# Side-chain swaps in a minibinder against EspL

The site on EspL, an ESX-1 secretion-associated protein of Mycobacterium tuberculosis, posed a problem of mixed chemistry. Leucine, isoleucine, valine and alanine side chains from its helices and strands lay close to a loop tryptophan, polar amides and charged groups. A binder had to cover the greasy surface while accommodating these neighbours, which pay a price if stripped of water and left without partners.

Target sequence: MSMDELDPHVARALTLAARFQSALDGTLNQMNNGSFRATDEAETVEVTINGHQWLTGLRIEDGLLKKLGAEAVAQRVNEALHNAQAAASAYNDAAGEQLTAALSAMSRAMNEGMA

Starting binder, 76 residues: GNYKLIEIREISREELLELLEEFEEEGDVEPFAEISEEEVESADEFWLFRFEDEDGNVIFLLIAGNGAYLAAFREN

The predicted pose of the binder on its target:
Amino acid sequence: MSMDELDPHVARALTLAARFQSALDGTLNQMNNGSFRATDEAETVEVTINGHQWLTGLRIEDGLLKKLGAEAVAQRVNEALHNAQAAASAYNDAAGEQLTAALSAMSRAMNEGMA
Amino acid sequence: GNYKLIEIREISREELLELLEEFEEEGDVEPFAEISEEEVESADEFWLFRFEDEDGNVIFLLIAGNGAYLAAFREN
Repeated sequence: MSMDELDPHVARALTLAARFQSALDGTLNQMNNGSFRATDEAETVEVTINGHQWLTGLRIEDGLLKKLGAEAVAQRVNEALHNAQAAASAYNDAAGEQLTAALSAMSRAMNEGMA
Repeated sequence: GNYKLIEIREISREELLELLEEFEEEGDVEPFAEISEEEVESADEFWLFRFEDEDGNVIFLLIAGNGAYLAAFREN
């Protein structure tokens, strides 16, 4: 049976589902392409992660390893990394809230179309 | 997941080159930037950084003493 012969409510529901899938795919792409940068308090280390929290960049102030040694630099790297991960988590939470809001809006539009 | 740096150790240039060859053959290589031959030739210190997340995934970074990123690899 073709889409043209479907009950208008069923045809609308299929259209809304397709639009939701497209929005979901777009949101996942934004999360995959996201970049989150943060530093330690002294701004001597900068870390970059993507939306999957994969480490994609690390910058250490020139000479810092010789000046402070490995243990102190590791603490600064971990501070910067913690800050970047917090930012990424906040972004992912907001994206999830947007998807939930989009689903709710589509559900309301479906119900209104049935009325 | 959430990575934490758990180990830093200094490595020789010979060990660096062996690790680069090994990681390119066995692991997923996540390119951050192309390795600069100039930075490798001009650096006199090399460091291996090991990160782990809460699920046991491991990332290694190879870094020159001037802080330049050389390569990254994922294990698991």

All structures and changes in binding described here were predicted, and none was measured.

The starting binder met the target with several strands and loops. Binder L5 and I8 lay against the target helix carrying A70, A74 and V77, while W47, F49, F51, L61 and I63 together covered target L55, L58, I60, L65, V77 and L81. Each candidate was made from the best design so far and compared with it. Every swap was in the binder.

## E45→G

Predicted binding was unchanged by E45→G. The loop glutamate had packed against target K66 and formed a salt bridge with it, whereas glycine made no lasting contact. The ion pair apparently contributed little, as is common where water competes for both charges. The starting design was retained.

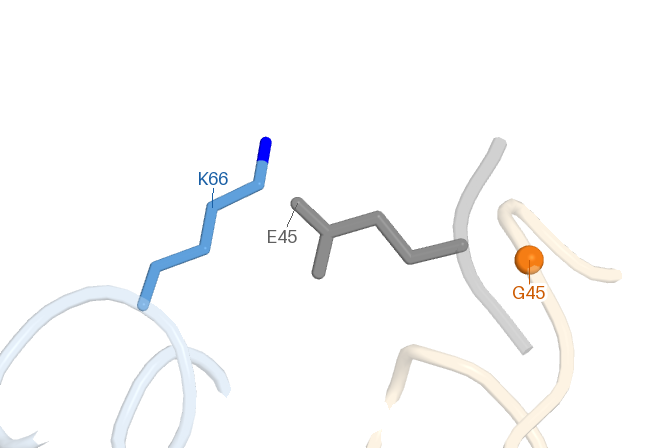
E45→G beside target K66, with the old side chain in gray, the new one in orange and target residues in blue. Each close-up shows one of several predicted models, with close polar atoms joined by dashes; the text counts only contacts that most of the models share.

## F32→P

With F32→P, predicted affinity held level. Phenylalanine in this loop had rested on target W54, L55 and T56, and proline kept none of that packing. The ring seemed dispensable in the starting design, unless a stiffer loop made up for its loss. The swap was not kept.

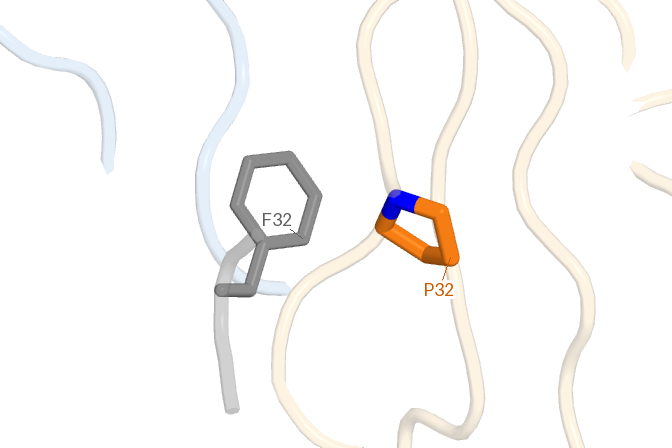
F32→P, with the old binder laid onto the new pose and no target residue near enough to draw.

## L5→I

L5→I neither outperformed nor underperformed in silico. Like leucine, isoleucine in the first strand packed on target A74 and V77 and kept the backbone hydrogen bond to N78, against which it now also packed. The two isomers seemed to suit this helix face equally, and leucine stayed.

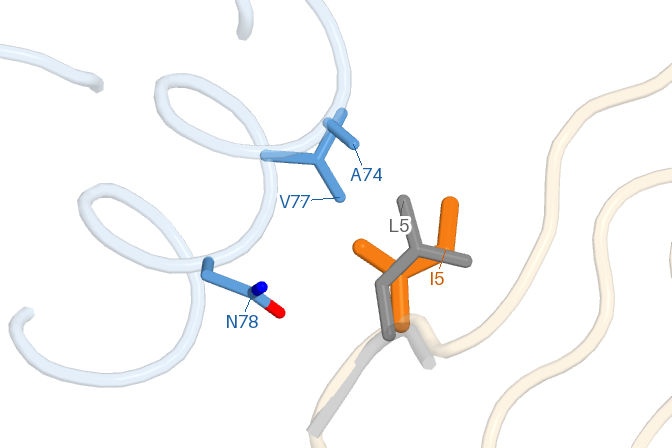
L5→I against target A74, V77 and N78.

## L5→Y

L5→Y was expected to hurt binding. The candidate could not be placed reliably on the target, so tyrosine's contacts were unknown. A rigid ring with a polar tip may have fitted poorly where leucine had lain close against target A74 and V77. The swap was dropped.

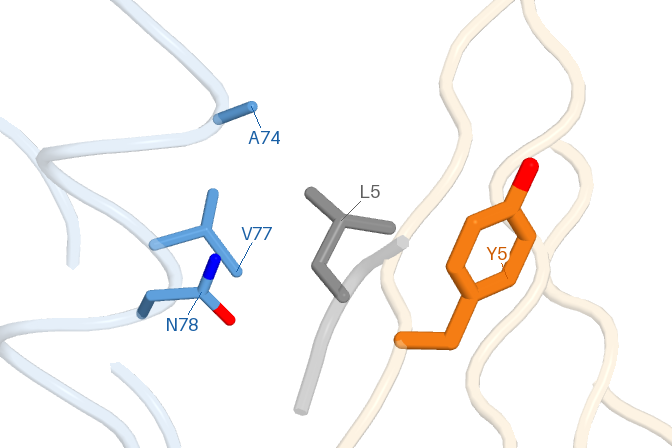
L5→Y near target A74, V77 and N78, with the variant laid onto the earlier design's pose.

## F73→W

Predicted affinity rose with F73→W. Phenylalanine in the fifth strand had only grazed target W54, and tryptophan had no stable target contact in this model. Elsewhere, binder F32, E45 and I59 lost packing on target L55, K66 and W54, respectively. The contacts did not explain the gain. This candidate became the best design so far.

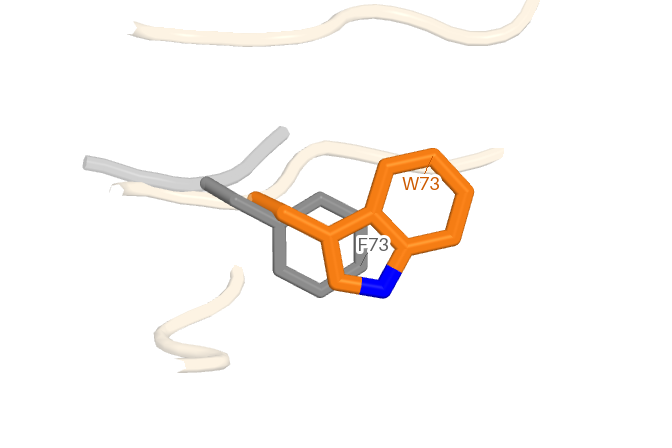
F73→W, with no target residue close enough to be shown.

## A68→P

A68→P outperformed the best design so far by a wide margin in silico. Alanine in the fifth strand had made no steady target contact, and proline merely brushed target L58. The larger change came at binder F32, which gained packing on target L55, G57 and L58, although E45 lost its salt bridge and I63 its packing on target L58.

Proline restricts the backbone, so it may have favoured a binder shape that seated F32 more fully on the target. P68 was carried forward with W73.

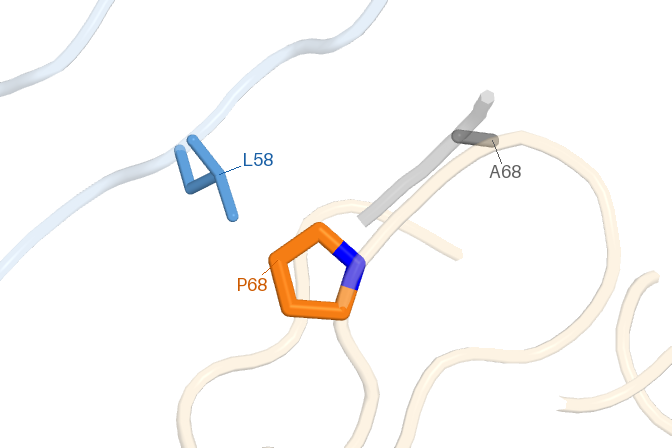
A68→P near target L58, with the old binder laid onto the new pose.

## I59→E

Predicted binding was reduced by I59→E. Isoleucine in the fourth strand had made only glancing contact with target L55. Glutamate made no lasting contact, and binder F51 lost its packing on target V77. A charge here may have disturbed the hydrophobic cluster supporting the interface. Isoleucine stayed.

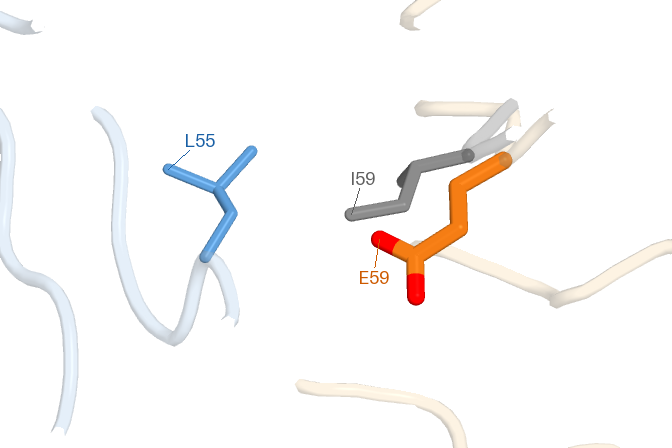
I59→E beside target L55.

## F32→Q

F32→Q underperformed in silico. Phenylalanine by now lay across target L55, T56, G57 and L58, while glutamine reached only T56, leaving the leucines without this nonpolar partner. Proline had been tolerated here, but before P68 arrived, so the ring may have mattered more once it was seated differently. The swap was discarded.

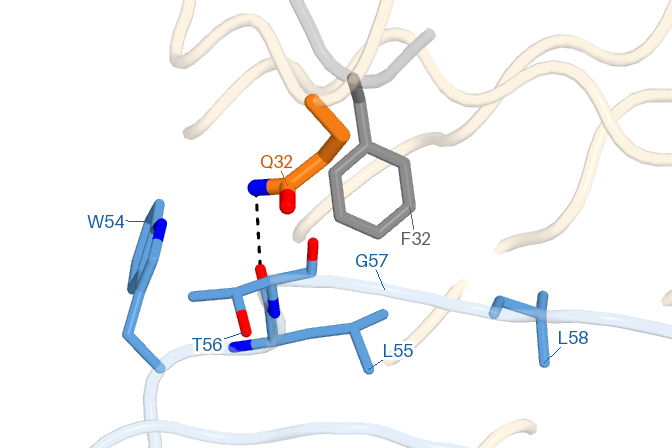
F32→Q along target W54, L55, T56, G57 and L58.

## I63→V

I63→V left predicted affinity about where it was. Isoleucine in the fourth strand had been only just in reach of target L58, and the shorter valine had no steady contact. There was probably little packing to lose, and the best design so far stood.

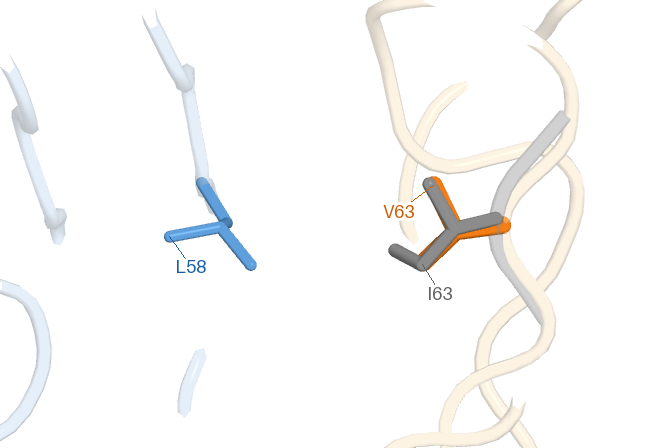
I63→V near target L58.

## E45→R

Predicted affinity fell sharply with E45→R. Glutamate had still packed on target K66, but the arginine candidate yielded no trustworthy pose. Since glycine had been tolerated earlier, loss of the acid was an unlikely cause. More plausibly, a long, positive side chain was unwelcome beside the target's lysine. Glutamate was retained.

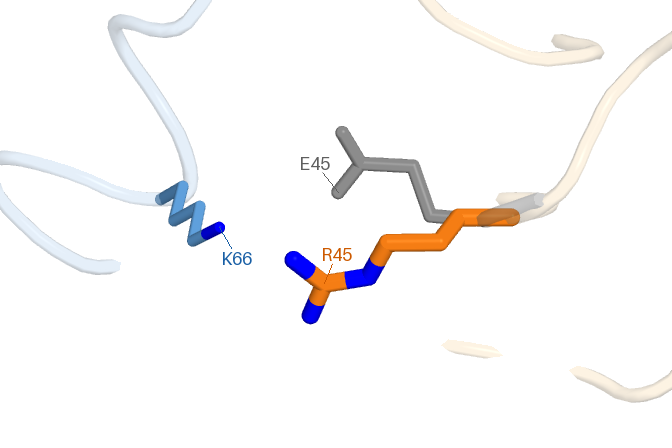
E45→R with target K66.

## W73→L

W73→L made no clear difference to predicted binding. In the best design so far, tryptophan had come to pack on target W54, and leucine gave up that contact. This argued against ring-to-ring packing as the source of the earlier gain at position 73. Tryptophan stayed.

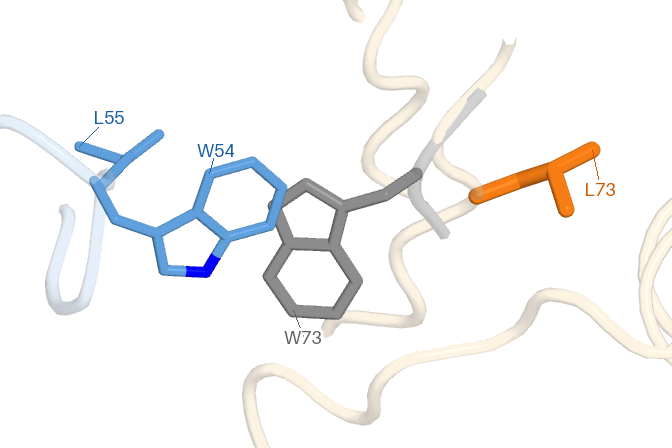
W73→L near target W54 and L55.

## W47→F and P68→A

Together, W47→F and P68→A were expected to hurt binding badly. Phenylalanine in the third strand still packed on target L65, as tryptophan had. Alanine lost proline's light touch on target L58, binder F32 came off L58 too, and binder N66 lost contact with target D62. Undoing the helpful proline was the likelier cause, but W47→F was never tried alone and could not be cleared. Neither swap was kept.

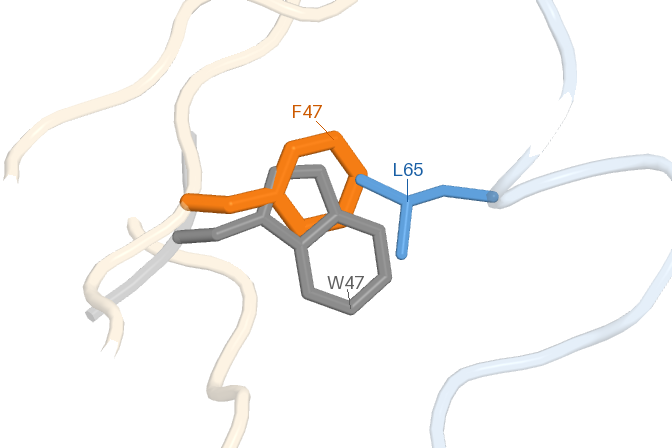
W47→F against target L65.

## Y3→F and I8→V

Predicted binding was essentially unchanged by Y3→F with I8→V. In the N-terminal loop, phenylalanine preserved the backbone hydrogen bond to target Q85 and added packing on W54, as binder N57 also did. In the first strand, isoleucine had touched target L65, A70, V73 and A74, whereas valine reached only A70. Binder F32 also left target L58. Gains and losses may have cancelled, or each been minor. The pair was set aside.

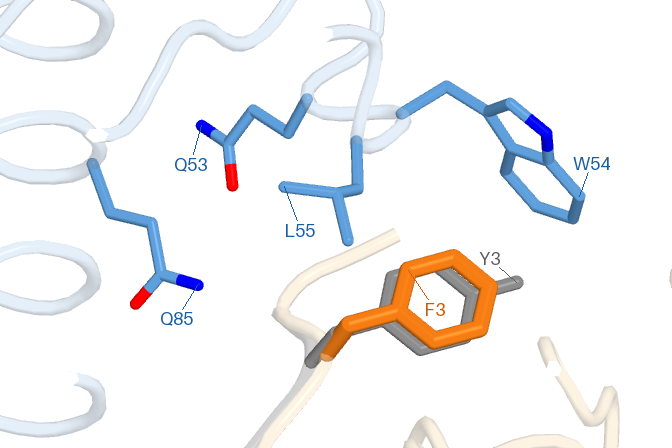
Y3→F among target Q53, W54, L55 and Q85.

## Y3→F

On its own, Y3→F also left predicted affinity steady. The ring again met target W54, and binder F32 again lost target L58. The hydrogen bond to target Q85 survived, as it used the backbone and needed no tyrosine hydroxyl. Comparison with the preceding pair suggested that I8→V had cost little. Tyrosine remained.

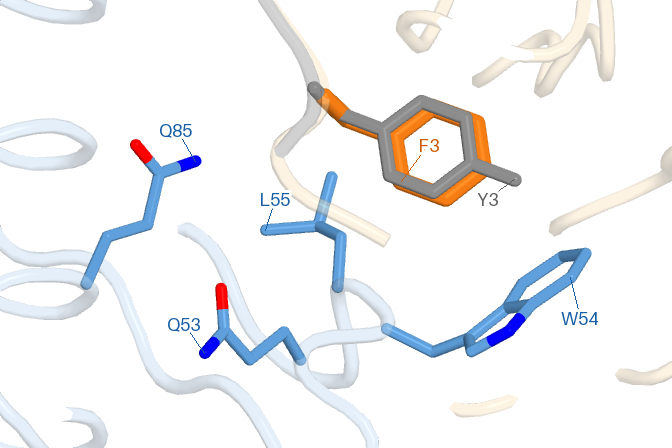
The single swap Y3→F near target Q53, W54, L55 and Q85.

## E30→Y and I63→F

Predicted binding was improved by E30→Y with I63→F. Glutamate in the second strand had made no stable contact, whereas tyrosine packed on target W54 and hydrogen-bonded to the backbone of L55. At position 63, a faint touch on target L58 gave way to packing on I60 and L65. Binder F49 and F51 lost contact with target L65 and V77, respectively.

Both new rings suited their surroundings, one offering a polar tip to the target backbone and the other covering aliphatic side chains. Neither was tried alone, so the credit could not be divided. Both were carried forward.

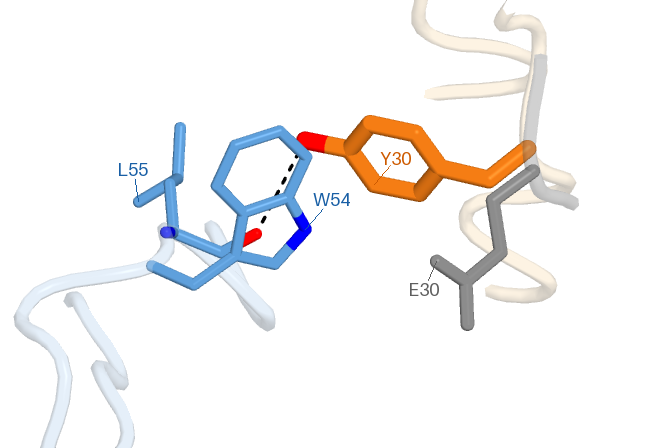
E30→Y against target W54 and L55.

## W47→R and F49→L

The pairing of W47→R and F49→L underperformed severely in silico. These third-strand rings had covered target L65 and K66 (from W47) and L58 and I60 (from F49), and without them no dependable pose emerged. Arginine brought positive charge toward a lysine and a greasy patch, while leucine offered less surface. Either or both could have been responsible, and both were dropped.

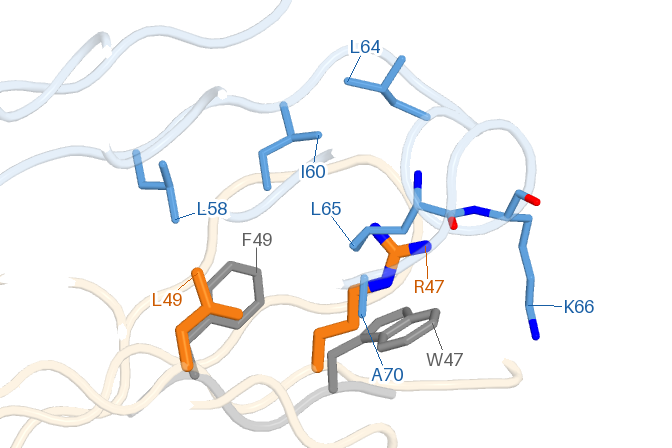
W47→R and F49→L near target L58, I60, L65 and K66, with the variant laid onto the earlier design's pose.

## F63→W

Predicted affinity neither rose nor fell appreciably with F63→W. Tryptophan kept phenylalanine's packing on target I60 and L65 and extended it to L58. The position evidently had room for a larger ring, but the extra coverage brought no clear benefit. Phenylalanine stayed.

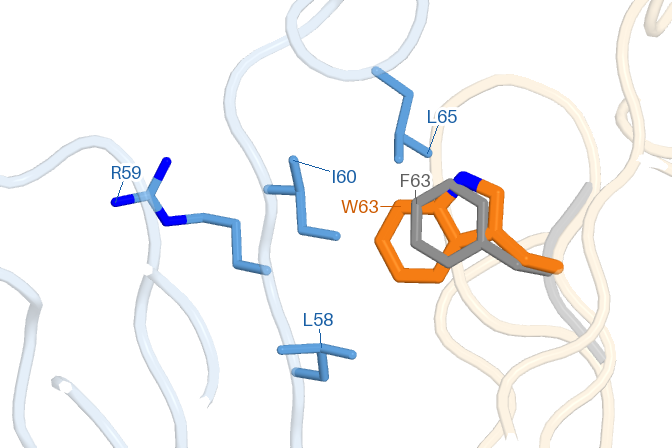
F63→W among target L58, R59, I60 and L65.

## L5→M

L5→M performed on a par with the best design so far in silico. Methionine retained the packing on target A74 and V77 and the backbone hydrogen bond to N78. It also packed on N78, and binder F51 regained target V77. Like isoleucine, this nonaromatic, hydrophobic side chain seemed an adequate substitute. Leucine was kept.

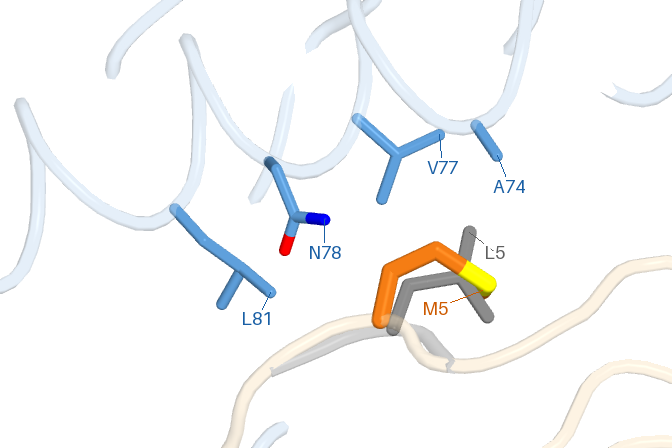
L5→M against target A74, V77, N78 and L81.

## The final design

The best design overall carried E30→Y, I63→F, A68→P and F73→W. Its predicted binding was much improved over the start, and its interface was modelled with confidence.

Final sequence: GNYKLIEIREISREELLELLEEFEEEGDVYPFAEISEEEVESADEFWLFRFEDEDGNVIFLLFAGNGPYLAAWREN

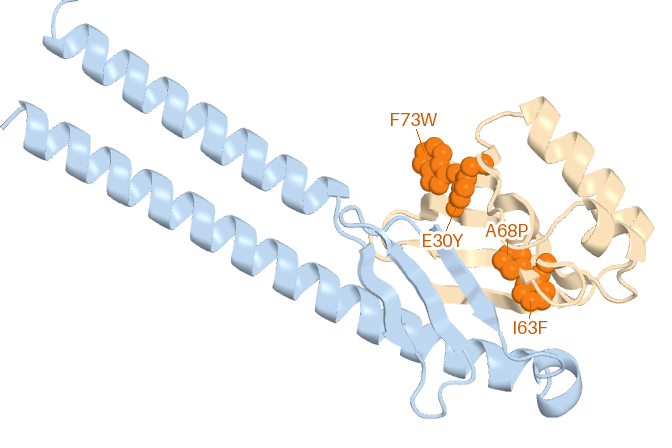
The final complex, with the target in pale blue, the binder in pale orange and side chains that differ from the start as orange spheres.

## What this target wanted from a binder

The predictions favoured broad hydrophobic cover of target L55, L58, I60 and L65, supplied by binder F32, W47, F49, F51, L61 and F63. Position 63 accepted phenylalanine or tryptophan. Its phenylalanine helped as a pair with Y30, which combined packing on target W54 with a hydrogen bond to the L55 backbone. Proline at binder position 68 gave the largest predicted gain, probably by shaping the binder. At position 73, tryptophan beat phenylalanine and leucine later matched it, for reasons the contacts left open.

Along the target helix, the predictions favoured leucine, isoleucine or methionine at binder position 5 and tolerated isoleucine or valine at position 8. Backbone hydrogen bonds from positions 3 and 5 to target Q85 and N78 persisted through conservative swaps.

The predictions disfavoured tyrosine at binder position 5, glutamate at 59, glutamine at 32 with P68 in place, and replacing W47 and F49 together with arginine and leucine. Near target K66, the salt bridge from position 45 was optional, but arginine there was a swap to avoid.